User: What chemical problem does this site on the ribonuclease P protein component from Acidobacteriota pose for a nanobody?

Target sequence: MPKSISLRKSQEFRTVYEKGKRLDGHFITVFVSPNHLDCHRLGITASRKVSLRAVDRNRLKRLIRETFRLSEIVVSSTEKRYDWVINVKRSLLKVKLADSLKDFQRLISCLAIEEESKTYQAGQEKP

Starting nanobody: QVQLQESGGGLVQAGGSLRLSCAASGIIHDDYIAAWYRQTPGKQRERIAIILILGFIFYVDSVKGRFTISRDDAKNTMYLQMNSLIPEDTAVYYCNLILIDDDDYDDFWGRGTQVTVSS

Folding the sequences together gives this model.
Amino acid sequence: MPKSISLRKSQEFRTVYEKGKRLDGHFITVFVSPNHLDCHRLGITASRKVSLRAVDRNRLKRLIRETFRLSEIVVSSTEKRYDWVINVKRSLLKVKLADSLKDFQRLISCLAIEEESKTYQAGQEKP
Amino acid sequence: QVQLQESGGGLVQAGGSLRLSCAASGIIHDDYIAAWYRQTPGKQRERIAIILILGFIFYVDSVKGRFTISRDDAKNTMYLQMNSLIPEDTAVYYCNLILIDDDDYDDFWGRGTQVTVSS
Repeated sequence: MPKSISLRKSQEFRTVYEKGKRLDGHFITVFVSPNHLDCHRLGITASRKVSLRAVDRNRLKRLIRETFRLSEIVVSSTEKRYDWVINVKRSLLKVKLADSLKDFQRLISCLAIEEESKTYQAGQEKP
Repeated sequence: QVQLQESGGGLVQAGGSLRLSCAASGIIHDDYIAAWYRQTPGKQRERIAIILILGFIFYVDSVKGRFTISRDDAKNTMYLQMNSLIPEDTAVYYCNLILIDDDDYDDFWGRGTQVTVSS
């Protein structure tokens, strides 16, 4: 099973927001900062501005956790390890896991290309 | 319900090539993740190649430049072309398909096919 660790402390979130790279998707915003650890860590923000209903915010957090888990192999293909903070957008309420996956995987594939691209094999095509 | 069947494994001399096929039977959604794994005795199953939901492809370092994952959606078949094989590539190879549906997913595995690379 995945061994990702959660960000829990307010300072950990603040550090990623302040120092991390921002990647804007259709349904999420991703902040990512190198952490000098041997693992990736994930924090998720689903604010009351997205929905006042706790059931909605919990569903969105579950979607993001599954999205990250299903994409972890891509993030683990680099030598660096990162702290990730994902802010959900209101638009995520109306979509499903596949849309969340497409959004996140597109963003992190761009990050991987930018970081190390000299021997990278691109398979970016529509089915 | 999806069933996966690998084929194309066998015995090959070092430096040789093999092409593995993974045929899927059943209904395949448009949104899926496809991968090849391998496993040697006493070790955990290792993902070596993956096609992500938008078609991006990634490989582990040990197979980059030697192995190529591909798919033919018209035939519901995924392939792994393995070139420049070395004895360390000896393993059981499994195909894996993750079908995304609503807020969840279904995880399917083939039965595996043995690849043996002799020196």

Reply: The site is mostly helical and mixes greasy side chains with lysines and arginines, so a binder has to cover nonpolar surface while accommodating positive charge. All structures and binding effects here are computed, with none measured in a laboratory. Numbering runs sequentially along each chain, without an antibody scheme, and every change is in the binder.

User: Step one is I33→L in CDR1, with I53→L and F58→Y in CDR2. I33 grazes target L70 and Q105. I53 lies against target A98, L101 and K102, with a backbone hydrogen bond to Q105, and F58 meets V74, S109 and A112. What happens?

Reply: Predicted affinity rises, making this the running best. L33 grazes only L70, and L53 keeps the packing without the hydrogen bond. Y58 leaves A112, stays on V74 and hydrogen bonds to S109. Its hydroxyl may help, but the three changes cannot be separated.

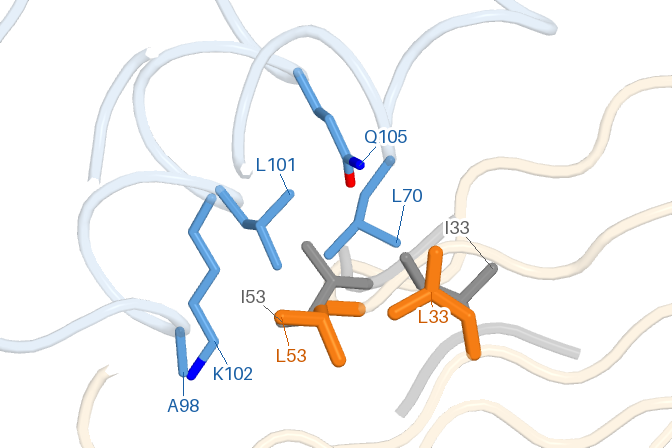
I53→L and I33→L near target L70, A98, L101, K102 and Q105, with old side chains gray, new ones orange and target residues blue. Only one of the repeated predictions is pictured each time, with dashes for its possible hydrogen bonds; the text counts only contacts that most of the models share.

User: What about D31→M, L53→K, D103→T and Y105→I? D31 in CDR1 touches target A98 and forms a salt bridge with K102, beside L53's patch. In CDR3, D103 pairs with target R59, touches L63 and has a backbone hydrogen bond to R62, while Y105 hydrogen bonds to R69 and rests against R69 and L70.

Reply: Predicted affinity falls sharply, and no reliable binding arrangement emerges. Removing two salt bridges while putting lysine near target K102 plausibly spoils the charge match.

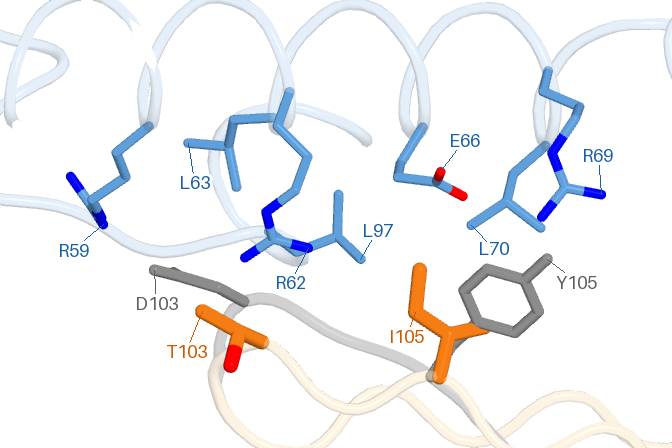
Y105→I and D103→T, overlaid on the earlier pose, near target R59, R62, L63, R69 and L70.

User: Back on the running best, try D31→F, L33→I and L54→Y. D31 pairs with target K102, L33 brushes L70, and L54 in CDR2 leans on K102 and R106.

Reply: This variant is far less likely to bind, by the model, and its position is uncertain. The lost charge or the two bulky rings could be responsible.

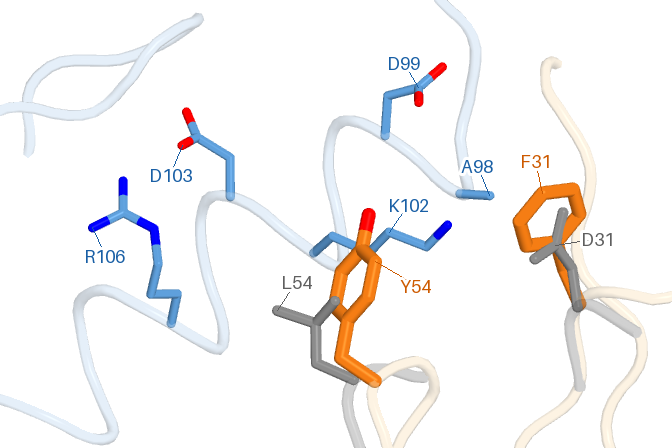
L54→Y and D31→F, overlaid on the earlier pose, near target A98, K102 and R106.

User: And D31→S alone, at the contact with target A98 and K102?

Reply: Predicted affinity falls. Serine only skims A98 and makes no salt bridge, suggesting that a small polar group cannot replace the negative charge.

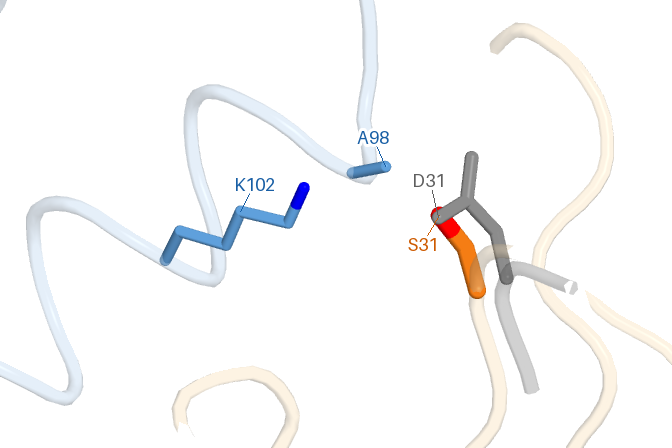
D31→S beside target A98 and K102.

User: D104 in CDR3 has just a glancing contact with target L97. What does D104→G do?

Reply: Predicted affinity falls steeply, with no dependable placement of the nanobody. So faint a contact does not explain that. Glycine might loosen this version of the loop.

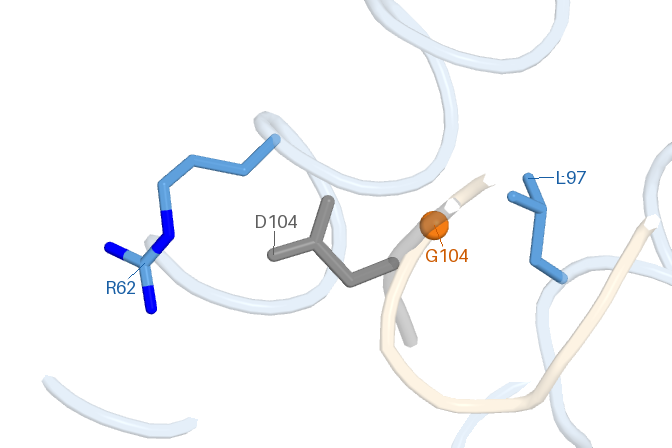
D104→G near target R62 and L97.

User: I100, also in CDR3, nestles against target L97, A98 and L101. How does I100→G fare?

Reply: It is much less likely to bind, by the model, which finds no convincing complex. Glycine has no side chain to cover those nonpolar residues, so the change probably removes a hydrophobic anchor.

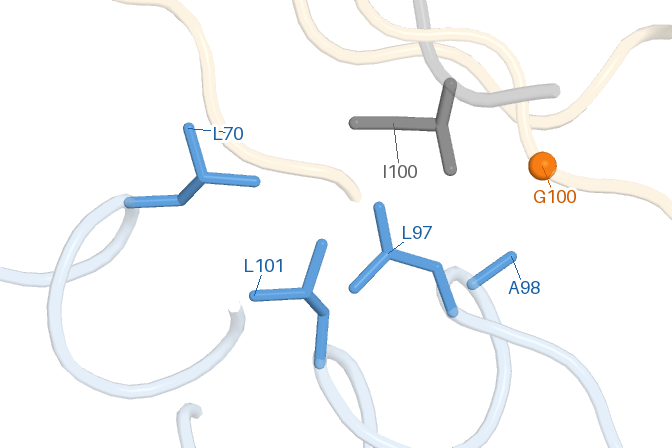
I100→G beside target L70, L97, A98 and L101.

User: Consider F56→L, Y58→R, D102→N and D103→S. In CDR2, F56 touches target S109 and Y58 engages V74 and S109. In CDR3, D102 now pairs with target K96 and shares a backbone hydrogen bond with L97, while D103 pairs with R59.

Reply: There is a large fall in predicted affinity, and the pose is unresolved. Two acids disappear and an arginine arrives at an already basic surface. That may be the trouble, though two aromatic rings go as well.

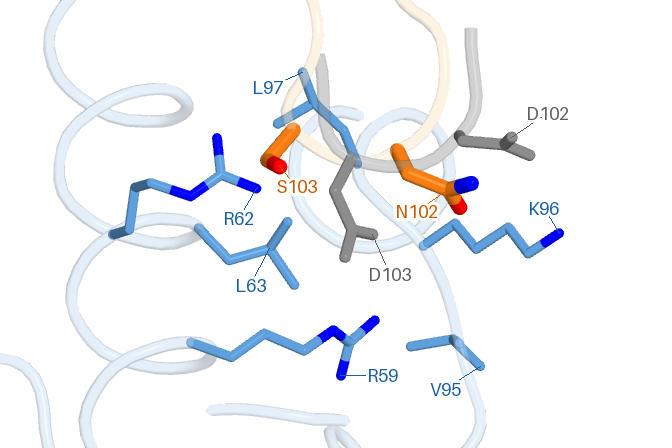
D103→S and D102→N, overlaid on the earlier pose, near target R59, R62, K96 and L97.

User: What if D31→P replaces the aspartate facing target A98 and K102?

Reply: The design is less likely to bind, by the model. Proline keeps the A98 contact but cannot pair with K102. Together with serine, it points to the salt bridge as this position's main contribution.

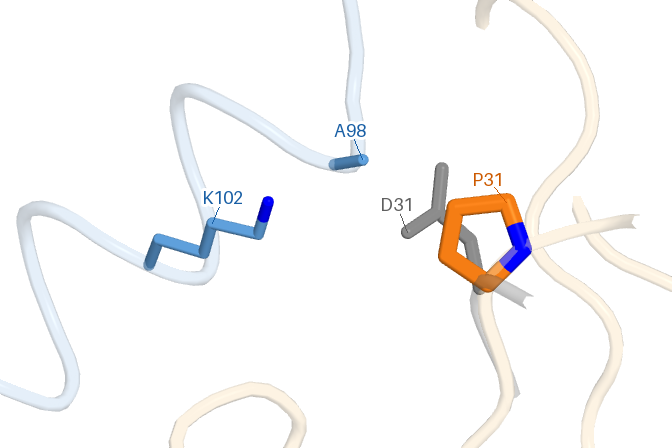
D31→P beside target A98 and K102.

User: Now take I50→V, L54→I, D103→Y and D104→A. I50 in CDR2 touches target I73, L54 meets K102 and R106, D103 engages R59, R62 and L63, and D104 brushes L97.

Reply: Predicted affinity falls a long way, leaving no trustworthy pose. Losing the partner for R59 is one candidate cause, and reduced coverage of I73 is another. The running best is still the design from step one.

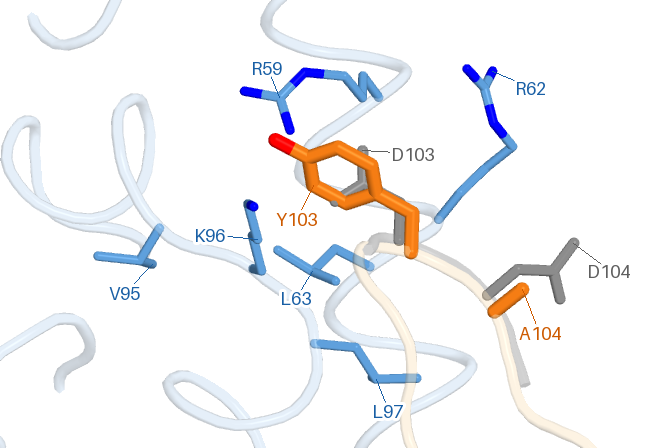
D103→Y and D104→A near target R59, R62, L63 and L97.

User: How about D31→V, Y58→E and D102→S? The two aspartates pair with target K102 and K96, and Y58 spans V74 and S109.

Reply: By the model, the nanobody is far less likely to bind and cannot be placed with confidence. Losing D31 probably contributes, and glutamate seems a poor neighbor for nonpolar V74.

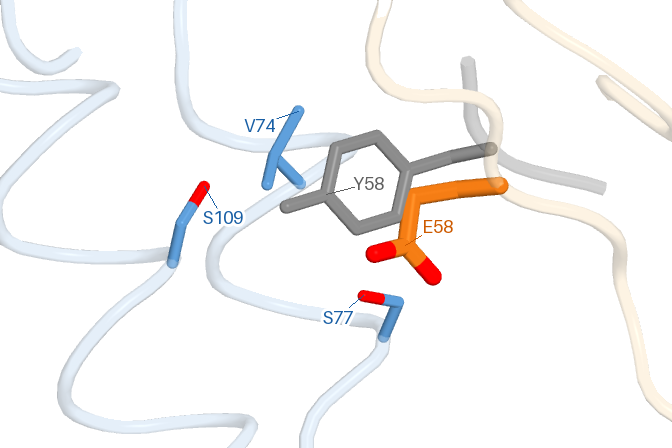
Y58→E near target V74, S77 and S109.

User: D102 has its salt bridge to target K96 and its backbone bond to L97. What follows from D102→G alone?

Reply: Predicted affinity rises, and this becomes the running best. G102 keeps the backbone hydrogen bond to L97 and gives up the salt bridge, which appears dispensable. Glycine can adopt backbone angles that strain other residues, so it may let the loop settle more comfortably.

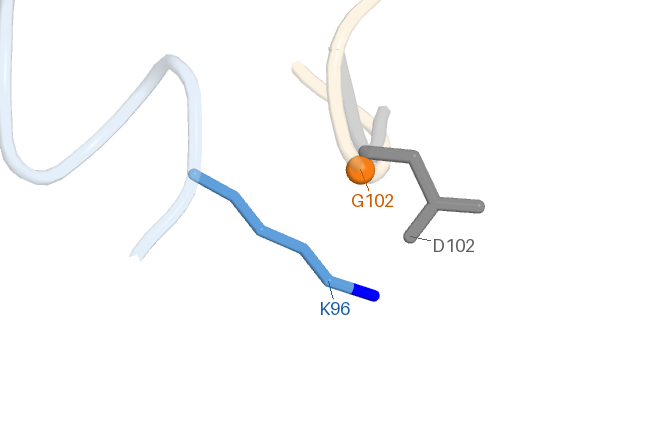
D102→G beside target K96.

User: On that design, try I28→T and Y32→V in CDR1, with D104→G and D107→E in CDR3. D104 lightly touches target R62 and L97, and the others have no lasting target contact.

Reply: The result is more likely to bind, by the model, and all four changes enter the running best. G104 grazes L97, the other three still make no stable contact, and binder Y105 loses a contact with L97. The contacts do not explain the gain. D104→G does badly in step five, so its effect seems to depend on its surroundings, perhaps including binder G102.

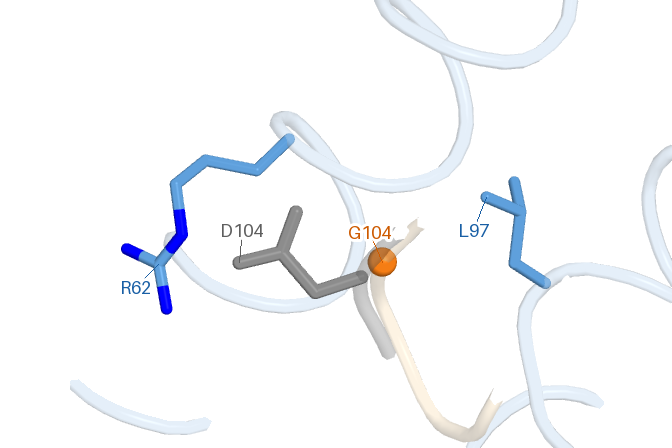
D104→G near target R62 and L97.

User: D103 now pairs with target R59 and touches L63. What does D103→W bring?

Reply: Predicted affinity falls. Tryptophan keeps L63 and reaches target V95 and K96, but the salt bridge is gone. The broader contact apparently does not make up for the lost pairing with R59.

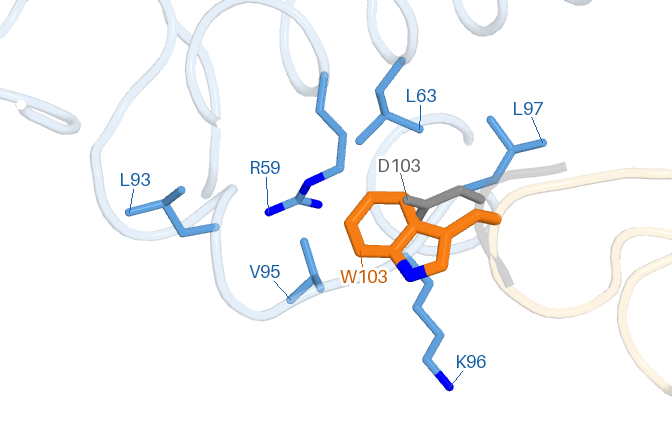
D103→W among target R59, L63, V95 and K96.

User: And L54→I by itself, where leucine lies along target K102 and R106?

Reply: Predicted affinity is about unchanged, so the running best keeps leucine. Isoleucine holds both contacts and adds target Q105. Either shape seems able to rest on the hydrocarbon stems of these long side chains.

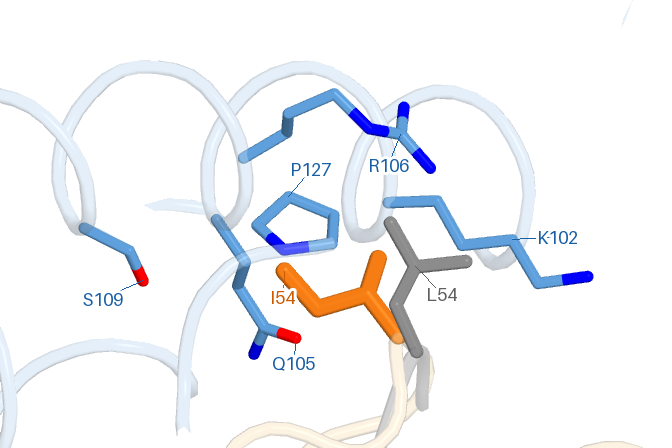
L54→I beside target K102, Q105 and R106.

User: What of L53→I, I98→S, G102→D and Y105→G? L53 meets target A98, L101 and K102. In CDR3, I98 skims target L70, G102 bonds to the L97 backbone, and Y105 engages R69 and L70.

Reply: Predicted affinity falls heavily, and no credible pose remains. I53 and D102 both occur in the starting complex, so suspicion leans toward stripping two side chains from L70 and losing the bond to R69. Undoing the glycine at 102 may add to it.

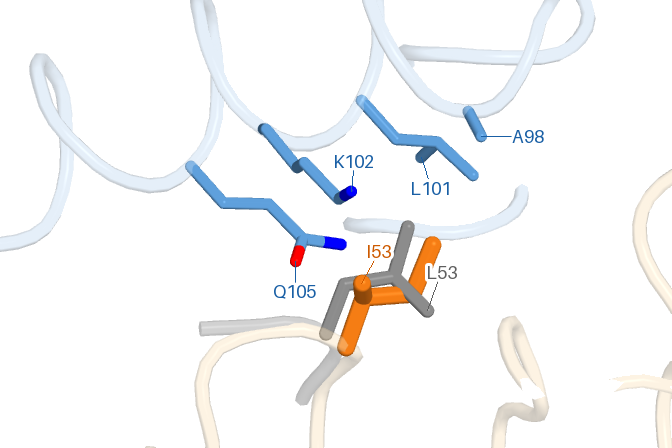
L53→I beside target A98, L101, K102 and Q105.

User: Take D31→R, I100→K, G102→N and D103→E. D31 and D103 pair with target K102 and R59, I100 covers L97, A98 and L101, and G102 bonds to L97.

Reply: This combination is much less likely to bind, by the model, with no clear docking position. Arginine would face a like charge and lysine would sit on a greasy patch, either of which could be costly. Glutamate at 103 cannot be judged in this company.

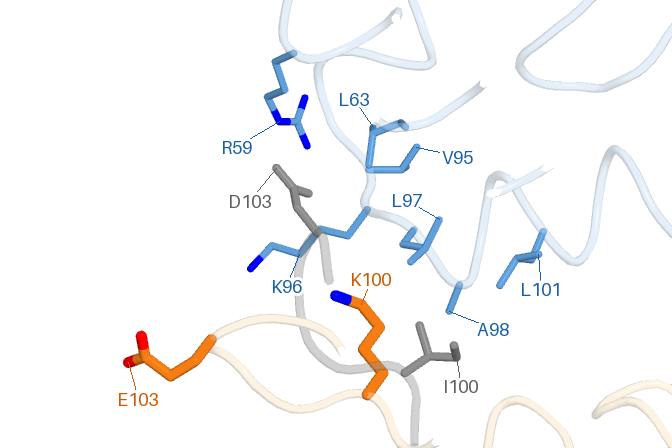
I100→K and D103→E, overlaid on the earlier pose, near target R59, L63, L97, A98 and L101.

User: Which design comes out best overall?

Reply: The one from step twelve, carrying I28→T, Y32→V, I33→L, I53→L, F58→Y, D102→G, D104→G and D107→E. Its predicted affinity is far above that of the start, although the modelled interface is only moderately certain.

Final nanobody: QVQLQESGGGLVQAGGSLRLSCAASGITHDDVLAAWYRQTPGKQRERIAIILLLGFIYYVDSVKGRFTISRDDAKNTMYLQMNSLIPEDTAVYYCNLILIDGDGYDEFWGRGTQVTVSS

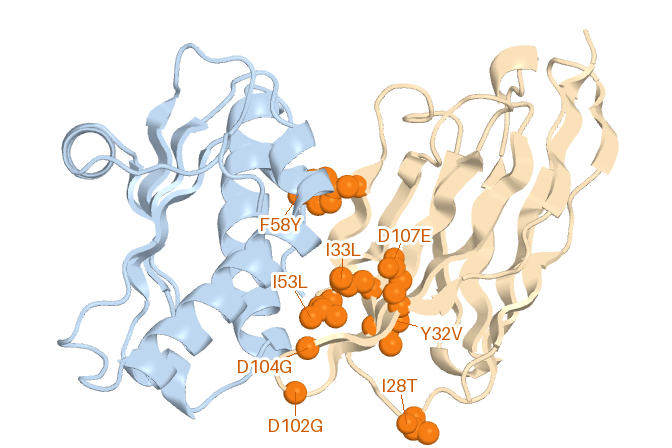
The whole final complex, with the target pale blue, the binder pale orange and side chains that differ from the start as orange spheres.

User: So what does this target want from a binder?

Reply: The predictions favor a nonpolar center flanked by well-placed acids. Single changes give the clearest support to hydrophobic I100 over target L97, A98 and L101, to D31 opposite target K102, and to D103 opposite target R59. At binder 102, glycine is preferred to aspartate and keeps the backbone bond to target L97. Binder 54 accepts leucine or isoleucine.

The remaining contacts are not tested singly. Binder I50, L52 and L53 supply aliphatic packing around target I73, V74 and L101, with framework R47 also on I73 and F56 against target S109. Binder Y58 and Y105 each combine a ring for packing with a hydrogen bond, to target S109 and R69 respectively.

The predictions discourage removing the side chain at binder 100, trading the acids at 31 or 103 for neutral residues, and assuming that glycine at 104 works in any loop. Adding positive charge to this interface also looks unfavorable, though that evidence comes only from combined changes.